# Side-chain substitutions in a minibinder against a putative sigma factor

The target is a putative RNA polymerase sigma factor from Rhodobacterales, or possibly one domain of it. Its site is a helical surface that mixes nonpolar side chains with polar and charged ones.

Target sequence: MTDQAGVQSAHQSAHQSDADLLAAFACGDRGAAMALTQRLTPRVLGQAHRMLGSRTEAEDVAQDAMMRLWKIAPDWDGDRAQITTWLYRVVANLCTDRLRKSGRGVALDAIEEPSDPSKSAAQDMQDSARSAALHSALANLPDRQAQAVALRHLEELGNPQIATIMDTNVRTVESLIARGKRALIAKLAARKDELGYDDDHG

Starting minibinder, 74 residues: MEEEILKKITEKGVIELIKEGKSPLRLAQAGKDPEVLKIIKKVLKKIKIEDLTYEQMIMVNLVKFRYPEEFKDV

Here is the predicted structure of the unmutated complex.
Amino acid sequence: MTDQAGVQSAHQSAHQSDADLLAAFACGDRGAAMALTQRLTPRVLGQAHRMLGSRTEAEDVAQDAMMRLWKIAPDWDGDRAQITTWLYRVVANLCTDRLRKSGRGVALDAIEEPSDPSKSAAQDMQDSARSAALHSALANLPDRQAQAVALRHLEELGNPQIATIMDTNVRTVESLIARGKRALIAKLAARKDELGYDDDHG
Amino acid sequence: MEEEILKKITEKGVIELIKEGKSPLRLAQAGKDPEVLKIIKKVLKKIKIEDLTYEQMIMVNLVKFRYPEEFKDV
Repeated sequence: MTDQAGVQSAHQSAHQSDADLLAAFACGDRGAAMALTQRLTPRVLGQAHRMLGSRTEAEDVAQDAMMRLWKIAPDWDGDRAQITTWLYRVVANLCTDRLRKSGRGVALDAIEEPSDPSKSAAQDMQDSARSAALHSALANLPDRQAQAVALRHLEELGNPQIATIMDTNVRTVESLIARGKRALIAKLAARKDELGYDDDHG
Repeated sequence: MEEEILKKITEKGVIELIKEGKSPLRLAQAGKDPEVLKIIKKVLKKIKIEDLTYEQMIMVNLVKFRYPEEFKDV
């Protein structure tokens, strides 16, 4: 009799019933809204963090993406897979918008200080430079190339799913990824010559 | 006892940040102080879902996710 804190029934079915939770939210069920927020926010935050490299910017993107989901919830008529696909698209768009506007942005602030003491200071500096180089290179790609590359290589999604997310066909996705990878590799190779070890030249 | 009064004032401050709903960053920054983080956890345990706006729900979950060890039982 003790605890029915509501936890077991919502969470036990939430795995297979995100669409049911969204429908319940559209009917005014605030517990469903909380359950969906708890379930979806980690995925949205992780995607944004991998693409932006800044936890603070990723948190802003995650809040924006979830608010957009709530805005469309009354009109939602899809299933769980379509919710995840839609969120991938929203987050990818929000991330490229931020990369465009703040290529040298807040990611440099001190609030990203790692609490991992196992790394040496020299290794931490090199890891930070590599991460900054990646996100700077992504910021310099055309938006759709950056999105396709991020979805393929950071989110590890297959090209058919990426085509659905980006509302295009597989041949276009393949072209965006190939062009984006070439440009990204070229920009990172130029930075390696300046930053890293080079047998030819130092 | 003065320390208990001070903690209650800080609890009111946490509640006001949640009610503003403007930025998970401000609440997460306050949580860098371990004593403030304990107070945030205490406040979040008292909150009823029906009292939150959707923006506040998202903010609360982002703070919990920022400090997963502290909030793993909440």

All structures and outcomes here are predictions from computation, and none has been checked by experiment. Each trial makes one substitution in the reference, meaning the best design so far, and is compared with it.

## The central contacts of helix 4

Trial 1 makes M57Q in binder helix 4, where Met57 rests against target Ala33 and Met34. Predicted binding is reduced. The variant cannot be placed reliably on the target, so its contacts are unknown, but a polar amide is probably a poor match for these nonpolar neighbours.

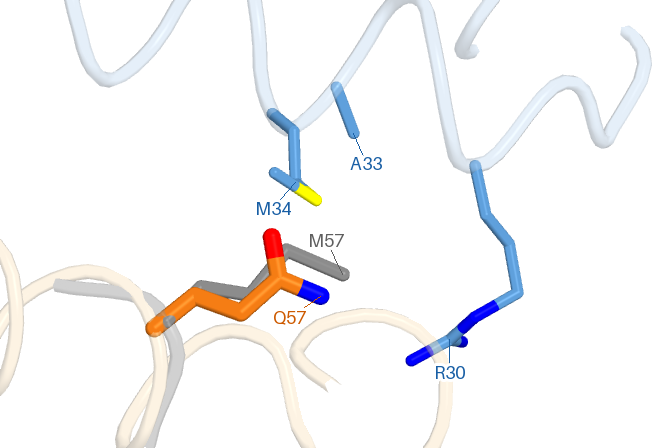
Close-up of M57Q, with the old side chain gray, the new one orange, and target Arg30, Ala33 and Met34 blue. These views use one predicted model apiece and draw its polar contacts as dashes; only those that persist from model to model count as bonds in the text.

In trial 2, Y54E replaces a tyrosine that lies against target Phe25, Ala33 and Trp70. Computed binding goes down, and no dependable arrangement of the complex emerges. Removing the ring and bringing a charge into an aromatic patch could both contribute.

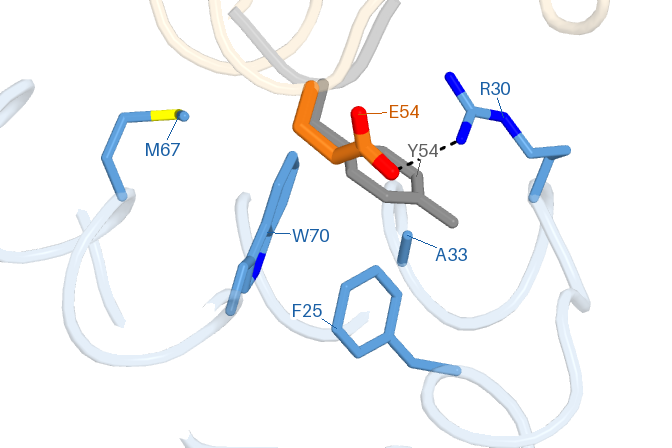
Y54E beside target Phe25, Ala33 and Trp70.

Binder Asn61 touches target Thr37, and trial 3 removes its side chain with N61G. The result is reduced predicted binding, with the binder's position uncertain. Glycine may give up useful packing, and its flexibility may also loosen the helix. The starting design remains the reference.

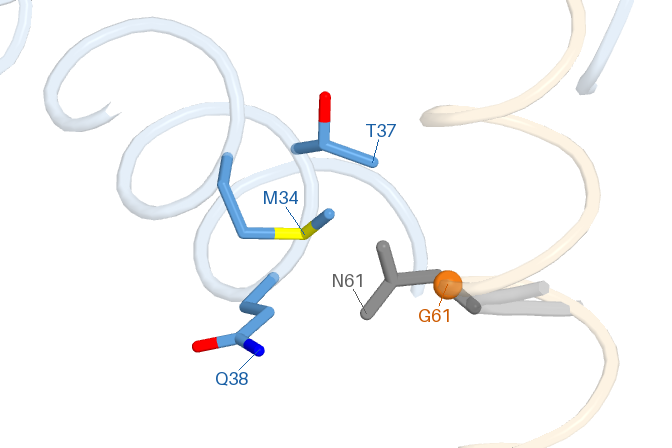
N61G with target Met34, Thr37 and Gln38.

## The loop before helix 4

Trial 4, E50F, changes a loop glutamate that only grazes target Arg30. Predicted binding is essentially unchanged, and the substitution is not kept. Phe50 lies against Arg30 and hydrogen-bonds to it through the backbone, but these added contacts bring no evident benefit.

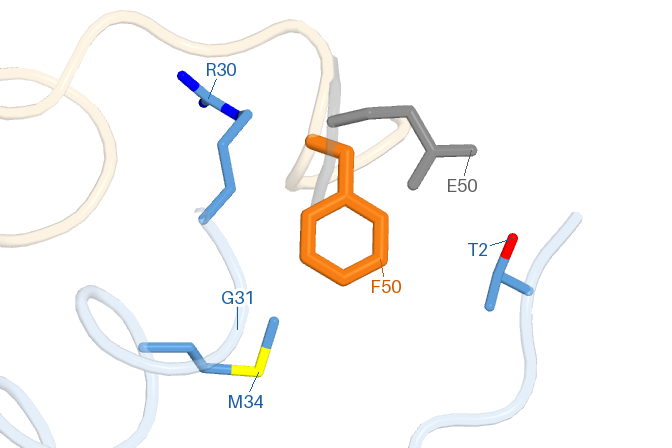
E50F near target Arg30, Gly31 and Met34.

The neighbouring binder residue, Ile49, leans on target Met34, and trial 5 substitutes it with I49P. Computed binding goes up, making this variant the reference. In place of the Met34 contact, Pro49 has a backbone hydrogen bond to target Arg30. A similar bond does not help in trial 4, so the gain may owe more to proline holding the loop in a suitable shape.

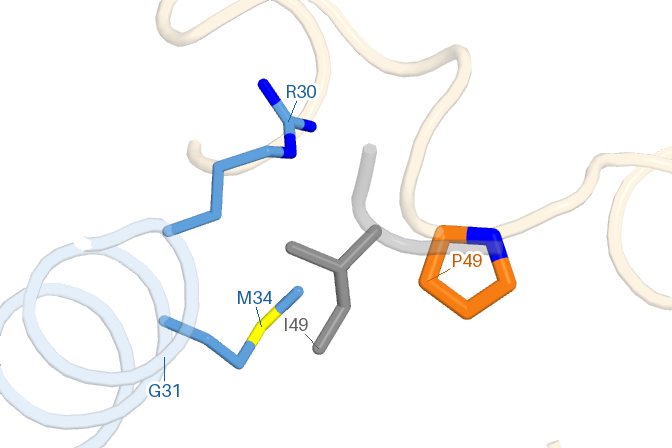
I49P with target Arg30, Gly31 and Met34.

## Around target Asp60 and Gln63

Trial 6 makes R26A in binder helix 2, where Arg26 forms a salt bridge with target Asp60. Computed binding stays about level, and the reference keeps its arginine. Ala26 has no lasting contact with the target, which suggests that the bridge adds little, as is common for ion pairs that compete with water.

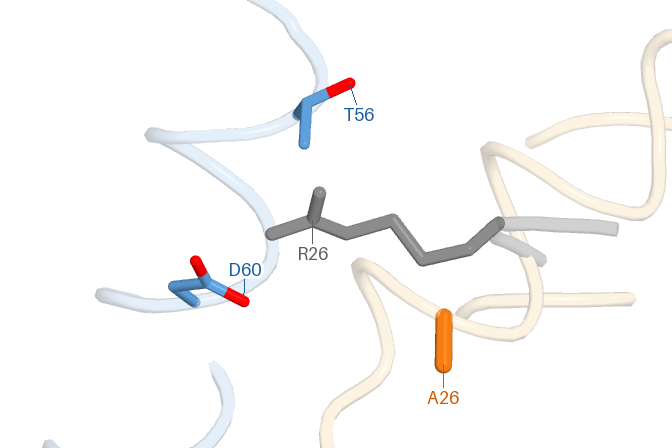
R26A opposite target Thr56 and Asp60.

In trial 7, M59R alters a helix 4 methionine in marginal contact with target Gln63. There is no appreciable change in predicted binding, so Met59 stays. Arg59 pairs with target Asp60 and both touches and hydrogen-bonds to Gln63, while binder Arg66 gains a salt bridge to target Glu112. The cost of stripping water from these groups may cancel what they gain.

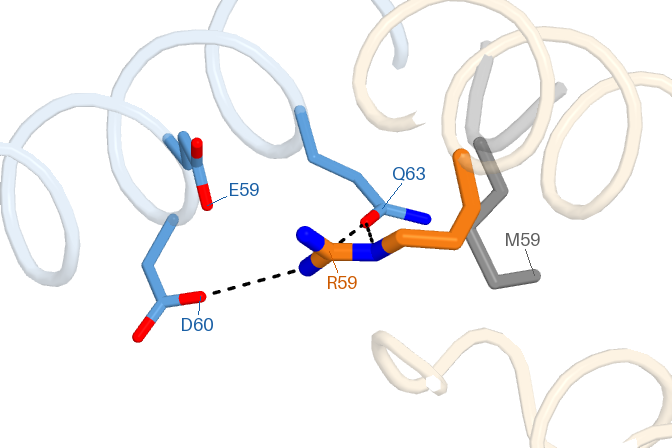
M59R with target Glu59, Asp60 and Gln63.

## From the loop along helix 4

Trial 8 introduces L52D at a loop leucine whose backbone hydrogen-bonds to target Arg30. Computed binding goes down sharply, and the modelled complex is too uncertain to assign contacts. Although aspartate could in principle pair with arginine, the leucine side chain may be needed to support the loop and present its backbone.

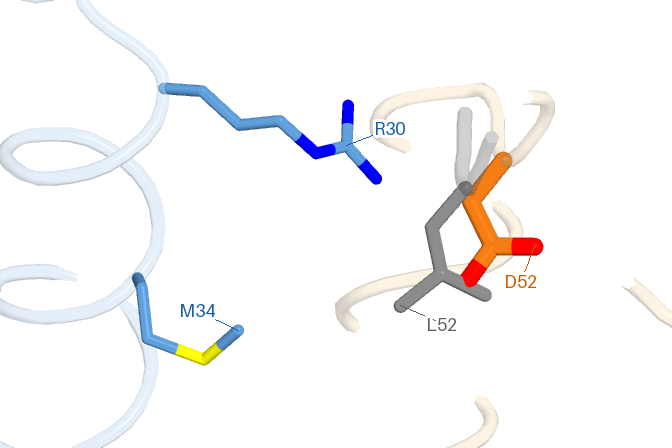
L52D beside target Arg30 and Met34.

Binder Glu55 contacts target Met67 and makes a backbone hydrogen bond to target Gln63. With E55F, in trial 9, predicted binding is reduced. Phe55 touches both residues but lacks the hydrogen bond, perhaps because the bulky ring shifts the helix. The reference retains Leu52 and Glu55.

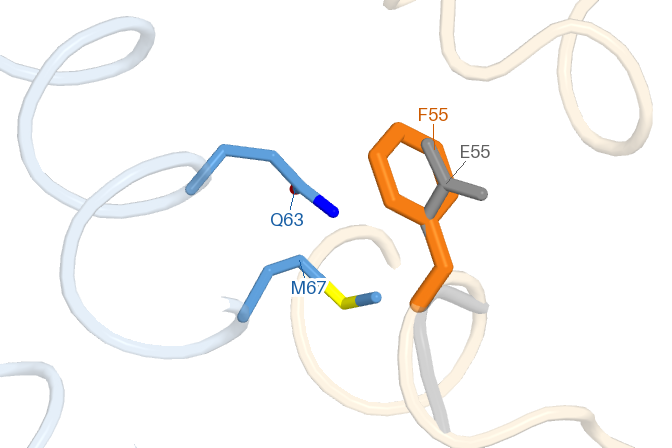
E55F with target Gln63 and Met67.

Trial 10 makes F65L farther along helix 4, where the phenylalanine meets target Pro42 and Leu45. Predicted binding is improved, and F65L joins I49P in the reference. Leu65 keeps both contacts and adds a backbone hydrogen bond to target Arg55. Elsewhere, binder Tyr54 now reaches target Arg30, while binder Asn61 loses touch with target Gln38. The smaller side chain plausibly lets the helix settle while still covering the nonpolar patch.

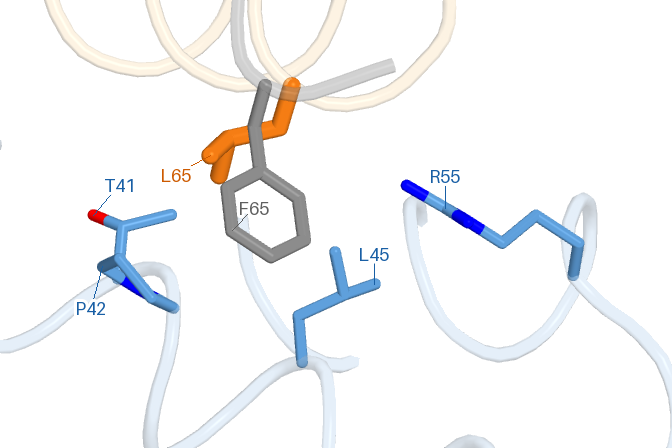
F65L among target Thr41, Pro42, Leu45 and Arg55.

In trial 11, L62K replaces a leucine nestled among target Thr41, Leu45, Glu59 and Gln63. Predicted binding is greatly reduced, so leucine stays. Lys62 hydrogen-bonds to Gln63 and the backbone of Glu59 and still touches both, but it loses Thr41 and Leu45. The new bonds apparently cannot repay the lost packing and the likely cost of partly burying a charge.

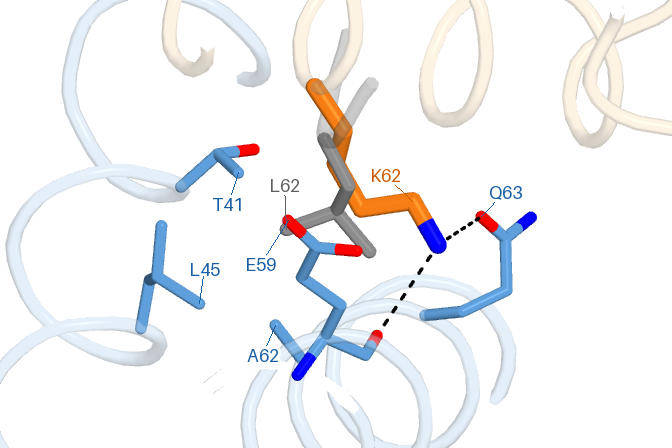
L62K among target Thr41, Leu45, Glu59 and Gln63.

## The target surface from Arg55 to Met67

Trial 12 reverses a charge with R66D. Binder Arg66 forms a salt bridge with target Glu59 and lies against target Arg55, despite their shared positive charge. Computed binding goes down, leaving the reference as it is. Asp66 pairs with Arg55 but sits near the negative Glu59. Each version has an attraction and a repulsion, so charge pairing alone does not explain the result; arginine's longer reach and packing may matter.

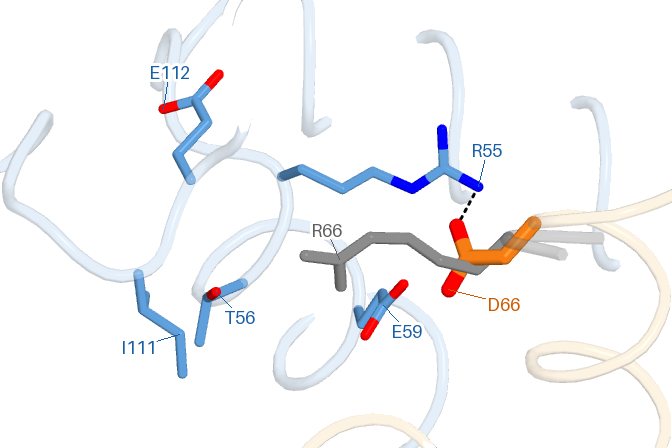
R66D with target Arg55, Glu59 and Glu112.

Trial 13 makes L25S in helix 2, where the reference's leucine only brushes target Glu59. Computed binding goes up, and the variant becomes the reference. Ser25 sits against target Thr56 and hydrogen-bonds to target Asp60 through both backbone and side chain. Binder Pro24 gains contacts with target Asp60 and Gln63, and binder Leu62 with target Ala62. A small polar residue seems to let helix 2 approach more closely.

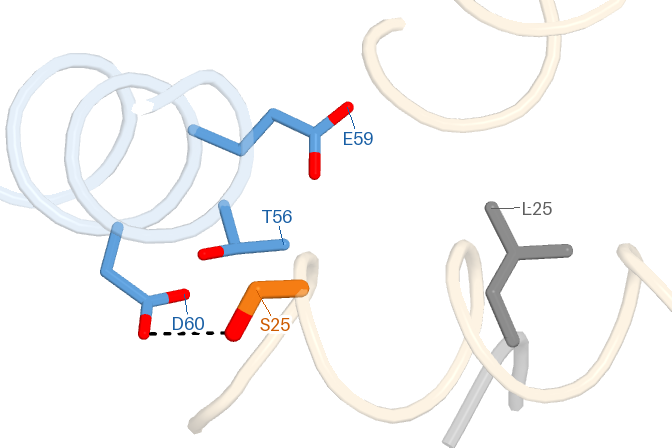
L25S, with the old binder overlaid on the new pose, near target Thr56, Glu59 and Asp60.

Trial 14 applies R66D to the reference that now carries Ser25, in which Arg66 still contacts target Arg55 and pairs with Glu59. Predicted binding is again reduced. Asp66 bridges to Arg55 while lying close to Glu59, and binder Gln29 loses its contact with target Thr56. The repeated result suggests a local preference for arginine, which is retained.

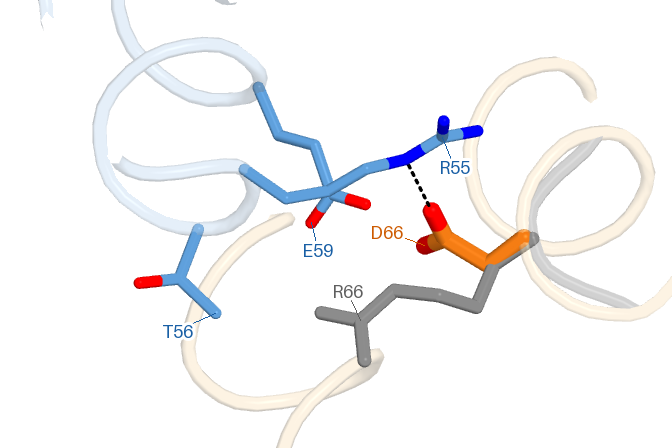
R66D beside target Arg55, Thr56 and Glu59.

In trial 15, E55D shortens a glutamate that touches target Gln63 and Met67 and has a backbone hydrogen bond to Gln63. Predicted binding is about the same, and Glu55 stays. Asp55 keeps the hydrogen bond and the Met67 contact but no longer packs against Gln63, while binder Met57 gains target Thr37. Taken with E55F, this suggests that preserving the backbone bond matters more here than adding bulk.

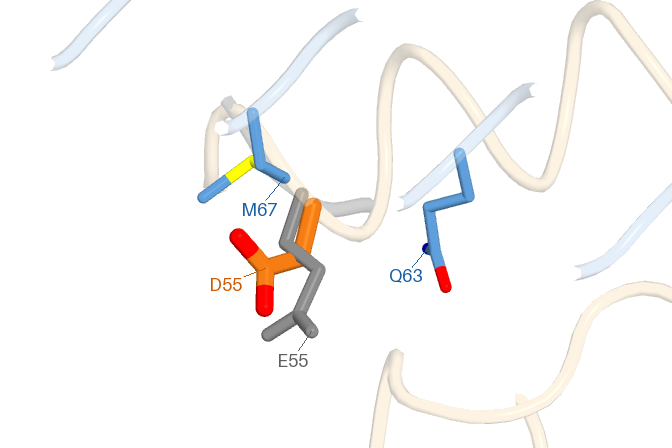
E55D with target Gln63 and Met67.

## The whole interface

The best design combines L25S, I49P and F65L, and its predicted binding is greatly improved over the start, with a confidently modelled interface.

Final sequence: MEEEILKKITEKGVIELIKEGKSPSRLAQAGKDPEVLKIIKKVLKKIKPEDLTYEQMIMVNLVKLRYPEEFKDV

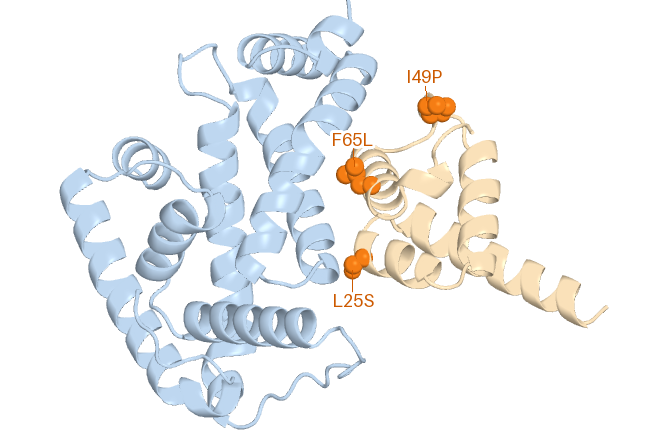
The final complex, with the target pale blue, the binder pale orange, and the side chains changed by L25S, I49P and F65L as orange spheres.

The predictions favor a largely nonpolar face on binder helix 4. Aromatic Tyr54 meets target Phe25 and Trp70, Met57 covers Ala33 and Met34, Leu62 reaches Thr41 and Leu45, and leucine suits position 65 better than phenylalanine. Binder Ile58 also lies against target Met66, Met67 and Trp70, though no trial varies it. Among the helix's polar positions, asparagine is preferred to glycine at 61, arginine to aspartate at 66, and either acidic residue serves at 55.

On the flanks, the models favor small, polar Ser25 facing target Asp60, and a loop with Pro49 and Leu52 that offers its backbone to target Arg30. They argue against charges at binder positions 52, 54 and 62, a polar amide at 57 and a bulky ring at 55. Extra contacts at 50 or 59 leave predicted binding unchanged, so a new hydrogen bond or salt bridge is not by itself a reason to keep a substitution.